The starting design was a 115-residue nanobody (VHH) directed against a DUF4440 domain-containing protein from Limimaricola.

Target sequence: MILPFPNLRPFPGSARKSIPPQEALLWKIERTLWGGRLSEARASTAADAVFILPDQSCPLRGVDIWTGWLQASDWSSVSLLDRLFTRSGGTILLAYRVSANQADSAIFEALCMSSFHLREGDWLRVSHQQTLLA

Starting design: EVQLVESGGGLVQTGDSLRLSCAASGSSGIPLYWAWFRQAPGKQRELVARVNLYGSTTYADFAKVRFTISRDTAKQTVYLQMSSLRPEDTAVYYCAVTKFMRRYWGQGTQVTVSS

Backbone model:
């Protein structure tokens, strides 16, 4: 894994002053999967993107990705931790650990990865995968 | 959509055991979580126990010794075995399922523990 700024990994939730604007934008976009604005998450995701979720028996594409995601706004306490960013040519990978809560003490925790491709001037998510930790 | 039906609640005495059941319909496979929550009068709803899709369990501190969560995947049912019940366990107990990033709730079943 190649990180553009391997020695500038911030604390969770801390300011990311040394992160390039493009990387910062993609972390903001990735955060939309975890609450608030489903339309922003959909707009930043390619129509042919593939999602792999821990409780789904098949990979998801197209409308199937978003059918259940309407309730993602129920997340009340979301942190993207241990963030890794790698860019190789036309592909950007974001890897992270999510810690999320639905307004109770039961925490969802997973390792996540999203890949982005540059398509007609916009970075679009082309894959997302979650591995359940707890 | 997932529908949950709880059973097994009731009025019991201090020291008794009780087994709650919750059956799901409208879903297949193994959900991300099965969980039991409870809400006593005037208090916030709180997690009692949960089991994730791998079978790993998490318990609230008050439940660790006296309560056991289990599931039967073939029957789409989760159980809560409660032992050594105390008056402070009096609450409405709710079954919950988390699947495809969404949590579904049962209607709740009353457990009342008399002194």
């Amino acid at each position: 894994m190649i990180l553009p700024f391997p020695n500038l990994r911030p604390f969770p939730g801390s300011a990311r002053k040394s992160i390039p604007p493009q990387e910062a934008l993609l972390w903001k976009i990735e955060r939309t999967l975890w609450g608030g604005r489903l339309s922003e998450a959909r707009a930043s995701t390619a129509a042919d993107a593939v999602f792999i979720l821990p409780d789904q028996s098949c990979p998801l594409r197209g409308v199937d990705i978003w059918t259940g995601w309407l309730q993602a706004s129920d997340w009340s306490s979301v942190s993207l931790l241990d963030r890794l960013f790698t860019r190789s040519g036309g592909t950007i990978l974001l890897a992270y650990r999510v810690s999320a809560n639905q307004a109770d003490s039961a925490i969802f925790e997973a390792l996540c990865m999203s890949s982005f491709h540059l398509r007609e001037g916009d970075w679009l998510r082309v894959s997302h995968q979650q591995t359940l930790l707890a | 959509e997932v529908q949950l039906v709880e059973s097994g609640g009731g009025l019991v005495q201090t020291g008794d055991s009780l087994r709650l059941s919750c059956a799901a319909s409208g879903s297949s496979g193994i959900p991300l979580y099965w969980a039991w929550f409870r809400q006593a009068p005037g208090k916030q709803r709180e997690l009692v126990a949960r089991v994730n899709l791998y079978g790993s369990t998490t318990y609230a501190d008050f439940a660790k010794v006296r309560f056991t969560i289990s599931r039967d995947t073939a029957k789409q049912t989760v159980y809560l075995q409660m032992s050594s019940l105390r008056p402070e366990d009096t609450a409405v107990y709710y079954c919950a399922v988390t699947k495809f990033m969404r949590r579904y709730w049962g209607q709740g079943t009353q457990v009342t523990v008399s002194s």

All structures and binding changes described here came from computation, not laboratory measurement. Numbering is sequential along each chain and follows no antibody scheme.

Binder L32, Y33, N52, L53 and Y54, in CDR1 and CDR2, covered target P54, D55, F108, L132 and A134. In CDR3, F100 lay among target L53, Q56, L60, T67 and G68, while M101 met target W34, W69 and W75. Binder R103 formed a salt bridge with target D104.

## Variant 1

With I30Q and L53I, the complex was predicted to be less stable. Binder I30 had grazed target D55, and binder L53 had rested against target P54, D55 and L132. Isoleucine branches nearer the backbone and may have fitted less well, but no reliable pose emerged to show this.

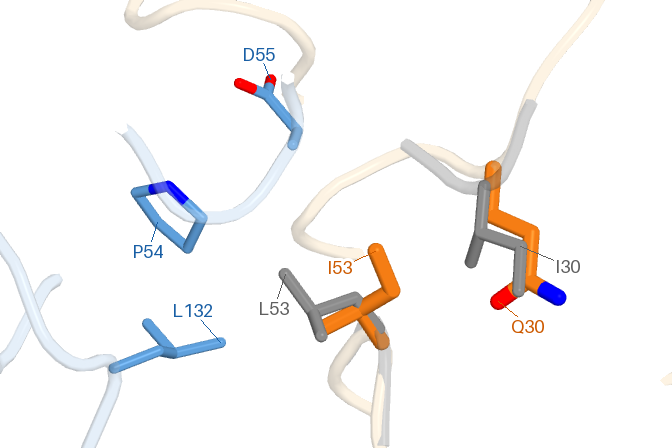
L53I and I30Q near target P54, D55 and L132, with old side chains gray, new ones orange and target residues blue. Throughout, dashed lines are the polar contacts of just the one model drawn; only those that persist from model to model count as bonds in the text.

## Variant 2

Y33F and R103Y sharply lowered predicted affinity. The edits removed the hydroxyl of Y33, a residue hydrogen-bonded to the target A134 backbone, and the charge that paired with target D104. The variant's placement was uncertain, and neither loss was tested alone.

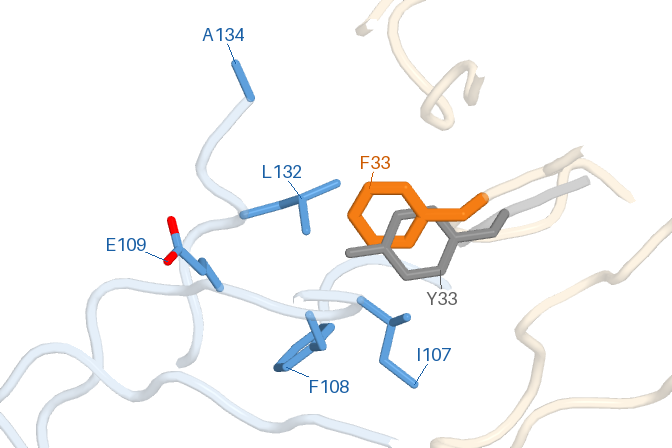
Y33F with target I107, F108, E109, L132 and A134.

## Variant 3

With N52R and R103H in place, the modelled binder plausibly bound worse. Binder N52 had contacted hydrophobic target L132, and histidine, shorter than arginine and mostly neutral, would poorly reproduce the bridge to target D104. The new contacts could not be established.

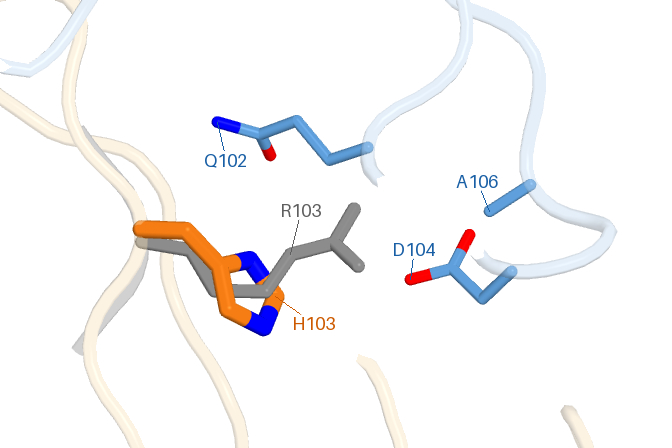
R103H, laid onto the earlier pose, with target Q102, D104 and A106.

## Variant 4

F100K and M101W were predicted to be favorable. The pose shifted, and K100 touched target L70 instead of the phenylalanine's former partners. W101 lay against target W69, W75 and F108, suggesting that its broad ring suited this aromatic patch. Binder Y33 traded its backbone hydrogen bond to target A134 for bonds to E109 and L133. Both edits were carried forward.

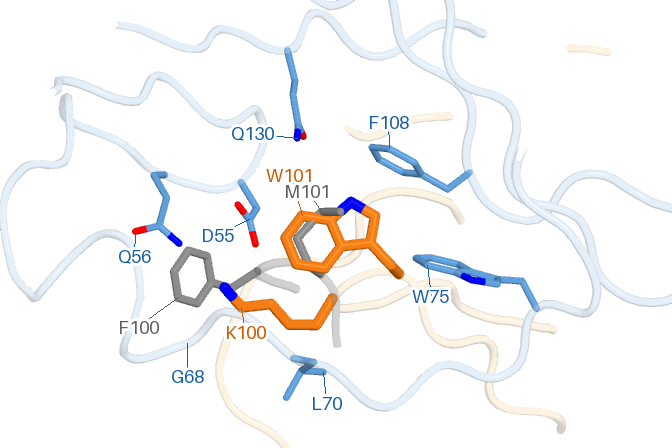
M101W and F100K with target D55, Q56, G68, L70, W75, F108 and Q130.

## Variant 5

Y33L and K100F greatly weakened predicted binding. Leucine could not make the tyrosine's side-chain hydrogen bonds along the target E109 and L133 backbone, and restoring phenylalanine removed the lysine beside target L70. Without a dependable pose, the cause remained open.

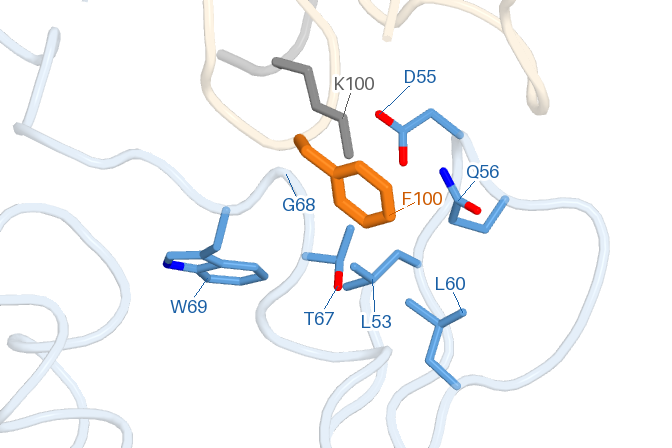
K100F with target L53, D55, Q56, L60, T67, G68 and W69.

## Variant 6

The L53F and S56T variant was predicted to bind far less strongly than the running best. In a shifted pose, binder F53 met target D55 instead of P54 and L132, and T56 only brushed target A134. Binder Y33 lost its bonds to target E109 and L133 but gained one to I107. The ring may have been too bulky for the leucine's site.

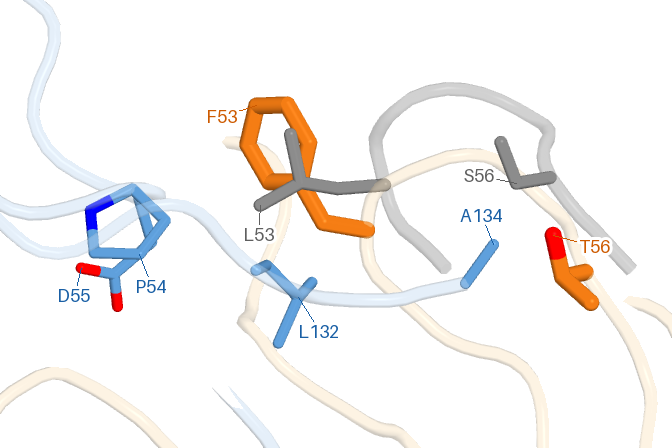
L53F and S56T with target P54, D55, L132 and A134.

## Variant 7

With L53K and R103K, the complex was predicted to be much less stable. One lysine put a charge where leucine had met nonpolar target P54 and L132. The other offered fewer hydrogen-bonding options than the arginine that had bound target S105 and the A106 backbone. These explanations were tentative, as the pose was unresolved.

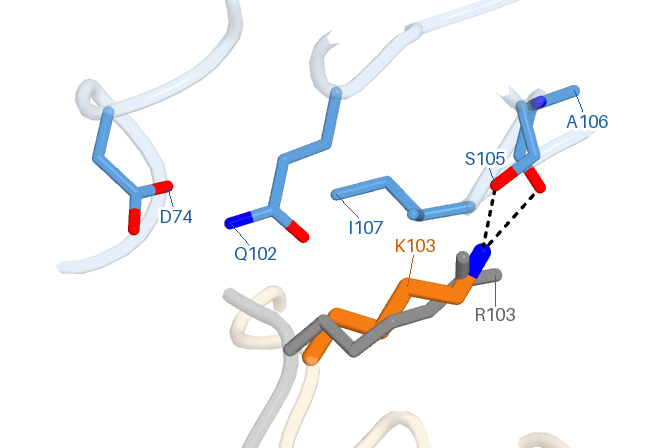
R103K with target D74, Q102 and S105 to I107.

## Variant 8

L32I and T58V lowered predicted affinity. Binder I32 kept target D55, F108 and L132 but lost P54, while V58 made firmer contact with target A134. Binder T98 also lost its hydrogen bond to the target I107 backbone, so the losses may have outweighed the added packing.

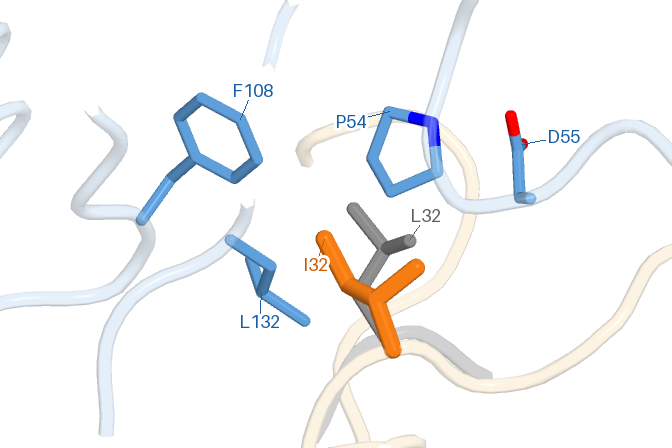
L32I with target P54, D55, F108 and L132.

## Variant 9

With T58S and K100R, the modelled binder plausibly bound worse. Binder position 58 stayed marginal to target A134. R100 left target L70 for L53, a salt bridge with D55 and a hydrogen bond to the G68 backbone. These gains apparently did not offset losses elsewhere, of binder F37 with target S105 and binder T98 with target I107.

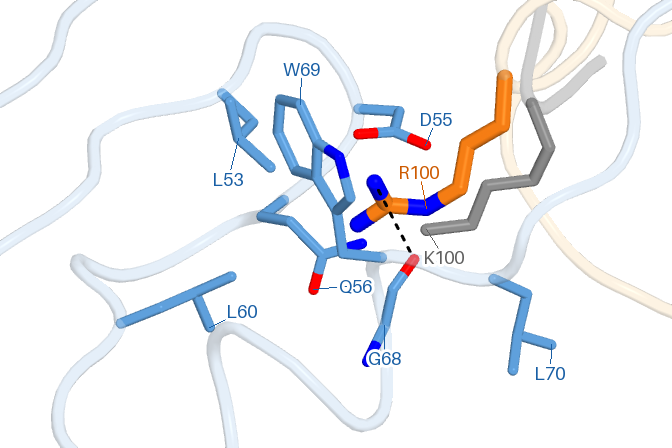
K100R with target L53, D55, Q56, L60 and G68 to L70.

## Variant 10

Y54W and W101F were predicted to be strongly unfavorable. The first enlarged the ring beside target L132, and the second shrank the one against target W69, W75 and F108. Reduced aromatic coverage was a possible cause, although the variant could not be placed reliably.

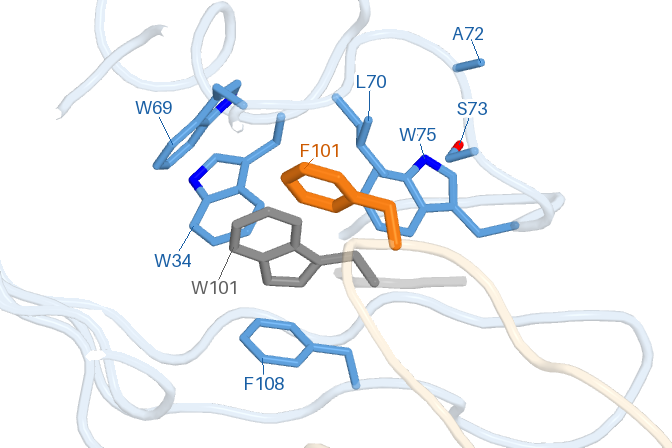
W101F, laid onto the earlier pose, with target W34, W69, L70, A72, S73, W75 and F108.

## Variant 11

Y33N, K99Y and R103N strengthened predicted binding. The pose shifted again. Binder N33 gave up the tyrosine's broad contacts and hydrogen-bonded to the target I107 backbone. Y99 skimmed target D55, where the lysine had had no consistent partner. N103 moved from the target S105–I107 strand to W75 and made a backbone-to-backbone hydrogen bond with S73.

The shorter side chains may have allowed CDR3 to reseat, since K100 and W101 now had much wider contacts. All three edits were carried forward, with no individual credit assignable.

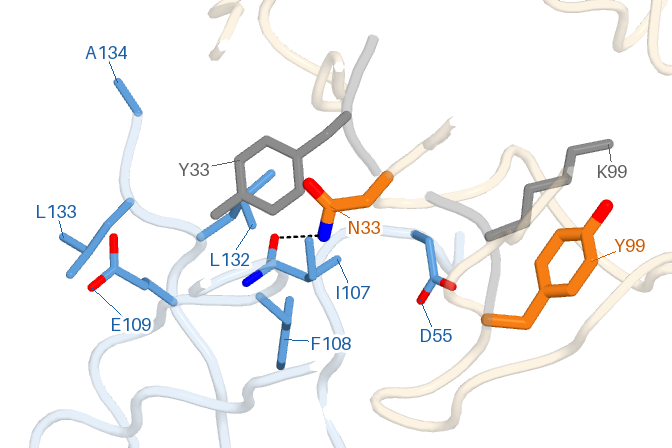
Y33N and K99Y with target D55, I107 to E109 and L132 to A134.

## Variant 12

The N33F, R102K and Y104N variant was predicted to bind far less strongly than the running best. As the pose moved, binder F33 met target F108 and lost the asparagine's bond to I107. K102 touched target L70 without the arginine's salt bridge to D74. N104 lost the tyrosine's hold on target G68, Q71 and A72. These polar losses probably contributed.

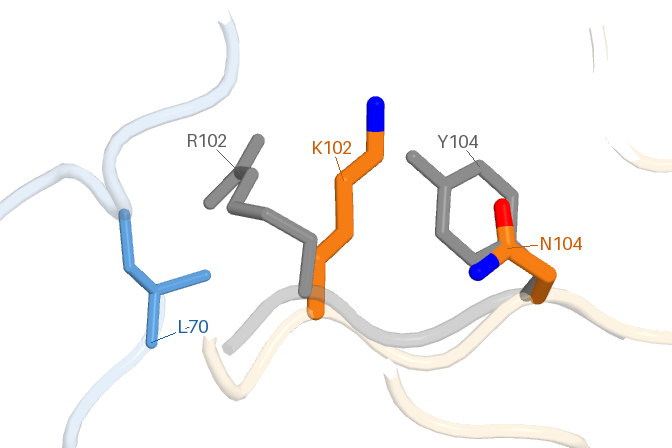
R102K and Y104N near target L70, with the old binder laid onto the new pose.

## Variant 13

With K100L and Y104E, the complex was predicted to be much less stable. Binder K100 had lain along target L53, Q56 and L60 and hydrogen-bonded to D64 and T67. Leucine lacks its polar tip, and glutamate lacks the ring that covered target G68, Q71 and A72. No trustworthy pose distinguished these effects.

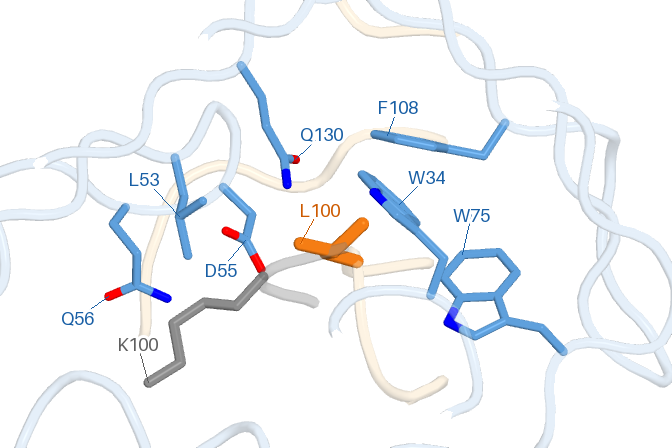
K100L with target W34, L53, D55, Q56, W75, F108 and Q130.

## Variant 14

G29K and N52F sharply lowered predicted affinity. Binder G29 had been only lightly in touch with target D55 and Q56, as had N52 with target L133 and A134. Added bulk or lost glycine flexibility may have mattered, but these slight contacts and an uncertain pose did not explain the drop.

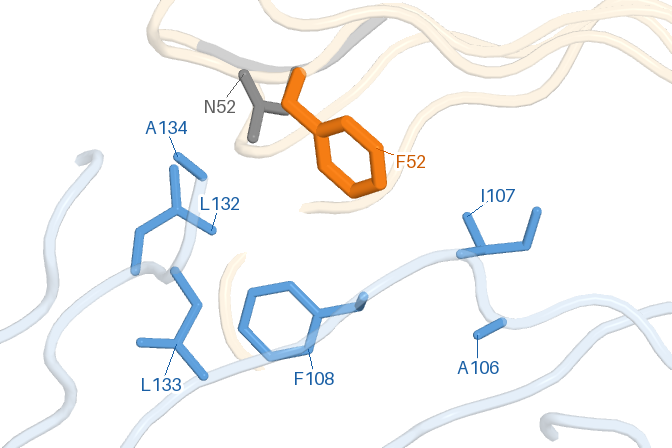
N52F, laid onto the earlier pose, with target A106 to F108 and L132 to A134.

## Variant 15

With K100F and W101G, the modelled binder plausibly bound far worse. The edits removed the lysine's amine and the whole indole, which had lain among target L33, W34, F51, L53, W69 and F108. Glycine would probably leave this hydrophobic pocket empty, although no pose was well supported.

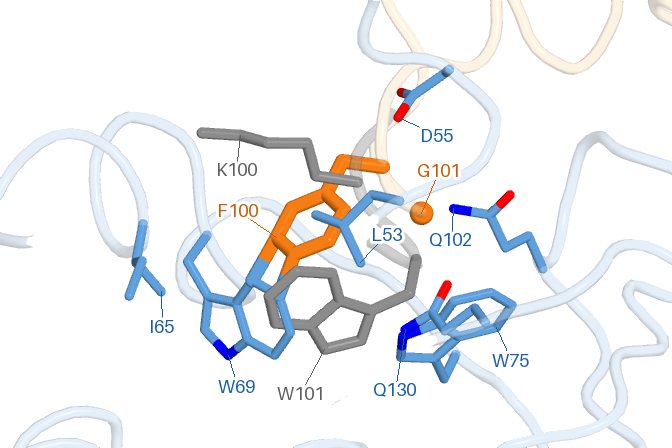
K100F and W101G with target L53, D55, I65, W69, W75, Q102 and Q130.

## Variant 16

L32F and Y54R were predicted to be favorable. Binder R54 retained the tyrosine's contact with target L132 and added a hydrogen bond to its backbone. F32 lost the leucine's contacts with target P54, D55, F108 and L132, but binder I30 gained contact with target D55, and binder L53 with target P54. The new bond and this repacking may have compensated. Both edits were kept.

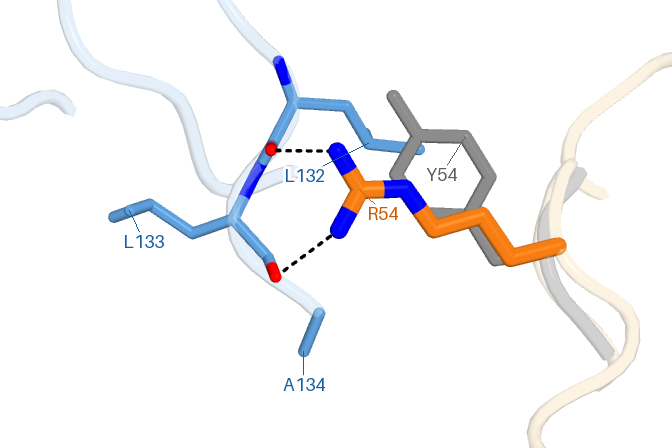
Y54R with target L132, L133 and A134.

## Final design

Variant 16 was the best overall, with a confidently modelled interface and far better predicted binding than the start. It carried L32F, Y33N, Y54R, K99Y, F100K, M101W and R103N.

Final sequence: EVQLVESGGGLVQTGDSLRLSCAASGSSGIPFNWAWFRQAPGKQRELVARVNLRGSTTYADFAKVRFTISRDTAKQTVYLQMSSLRPEDTAVYYCAVTYKWRNYWGQGTQVTVSS

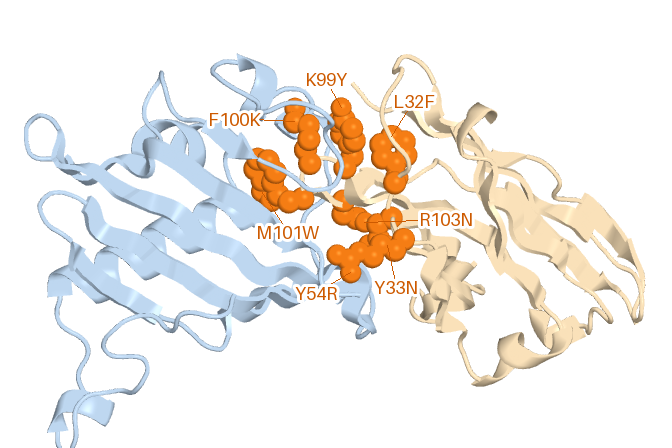
The final complex, with the target pale blue, the binder pale orange and side chains differing from the start as orange spheres.

The predictions favored an interface centered on CDR3. Binder position 101 suited tryptophan, which lay among target L33, W34, F51, L53, W66 and W69. Position 100 suited lysine, combining a nonpolar stem with hydrogen bonds to target D64, I65 and T67. Binder R102 supplied the charge for target D74, N103 fitted beside target S73 and W75, and aromatic Y104 covered target Q71 and A72.

Outside CDR3, the predictions favored hydrogen-bond donors facing the target backbone: binder N33 to I107, R50 to A106, N52 to A134 and R54 to L132. Leucine at binder position 53 suited target P54 and L132.

They argued against shrinking W101, making K100 hydrophobic, enlarging N52, replacing binder L53, or placing a purely nonpolar side chain at binder position 33. Because every variant combined edits, these position-level preferences remained inferences.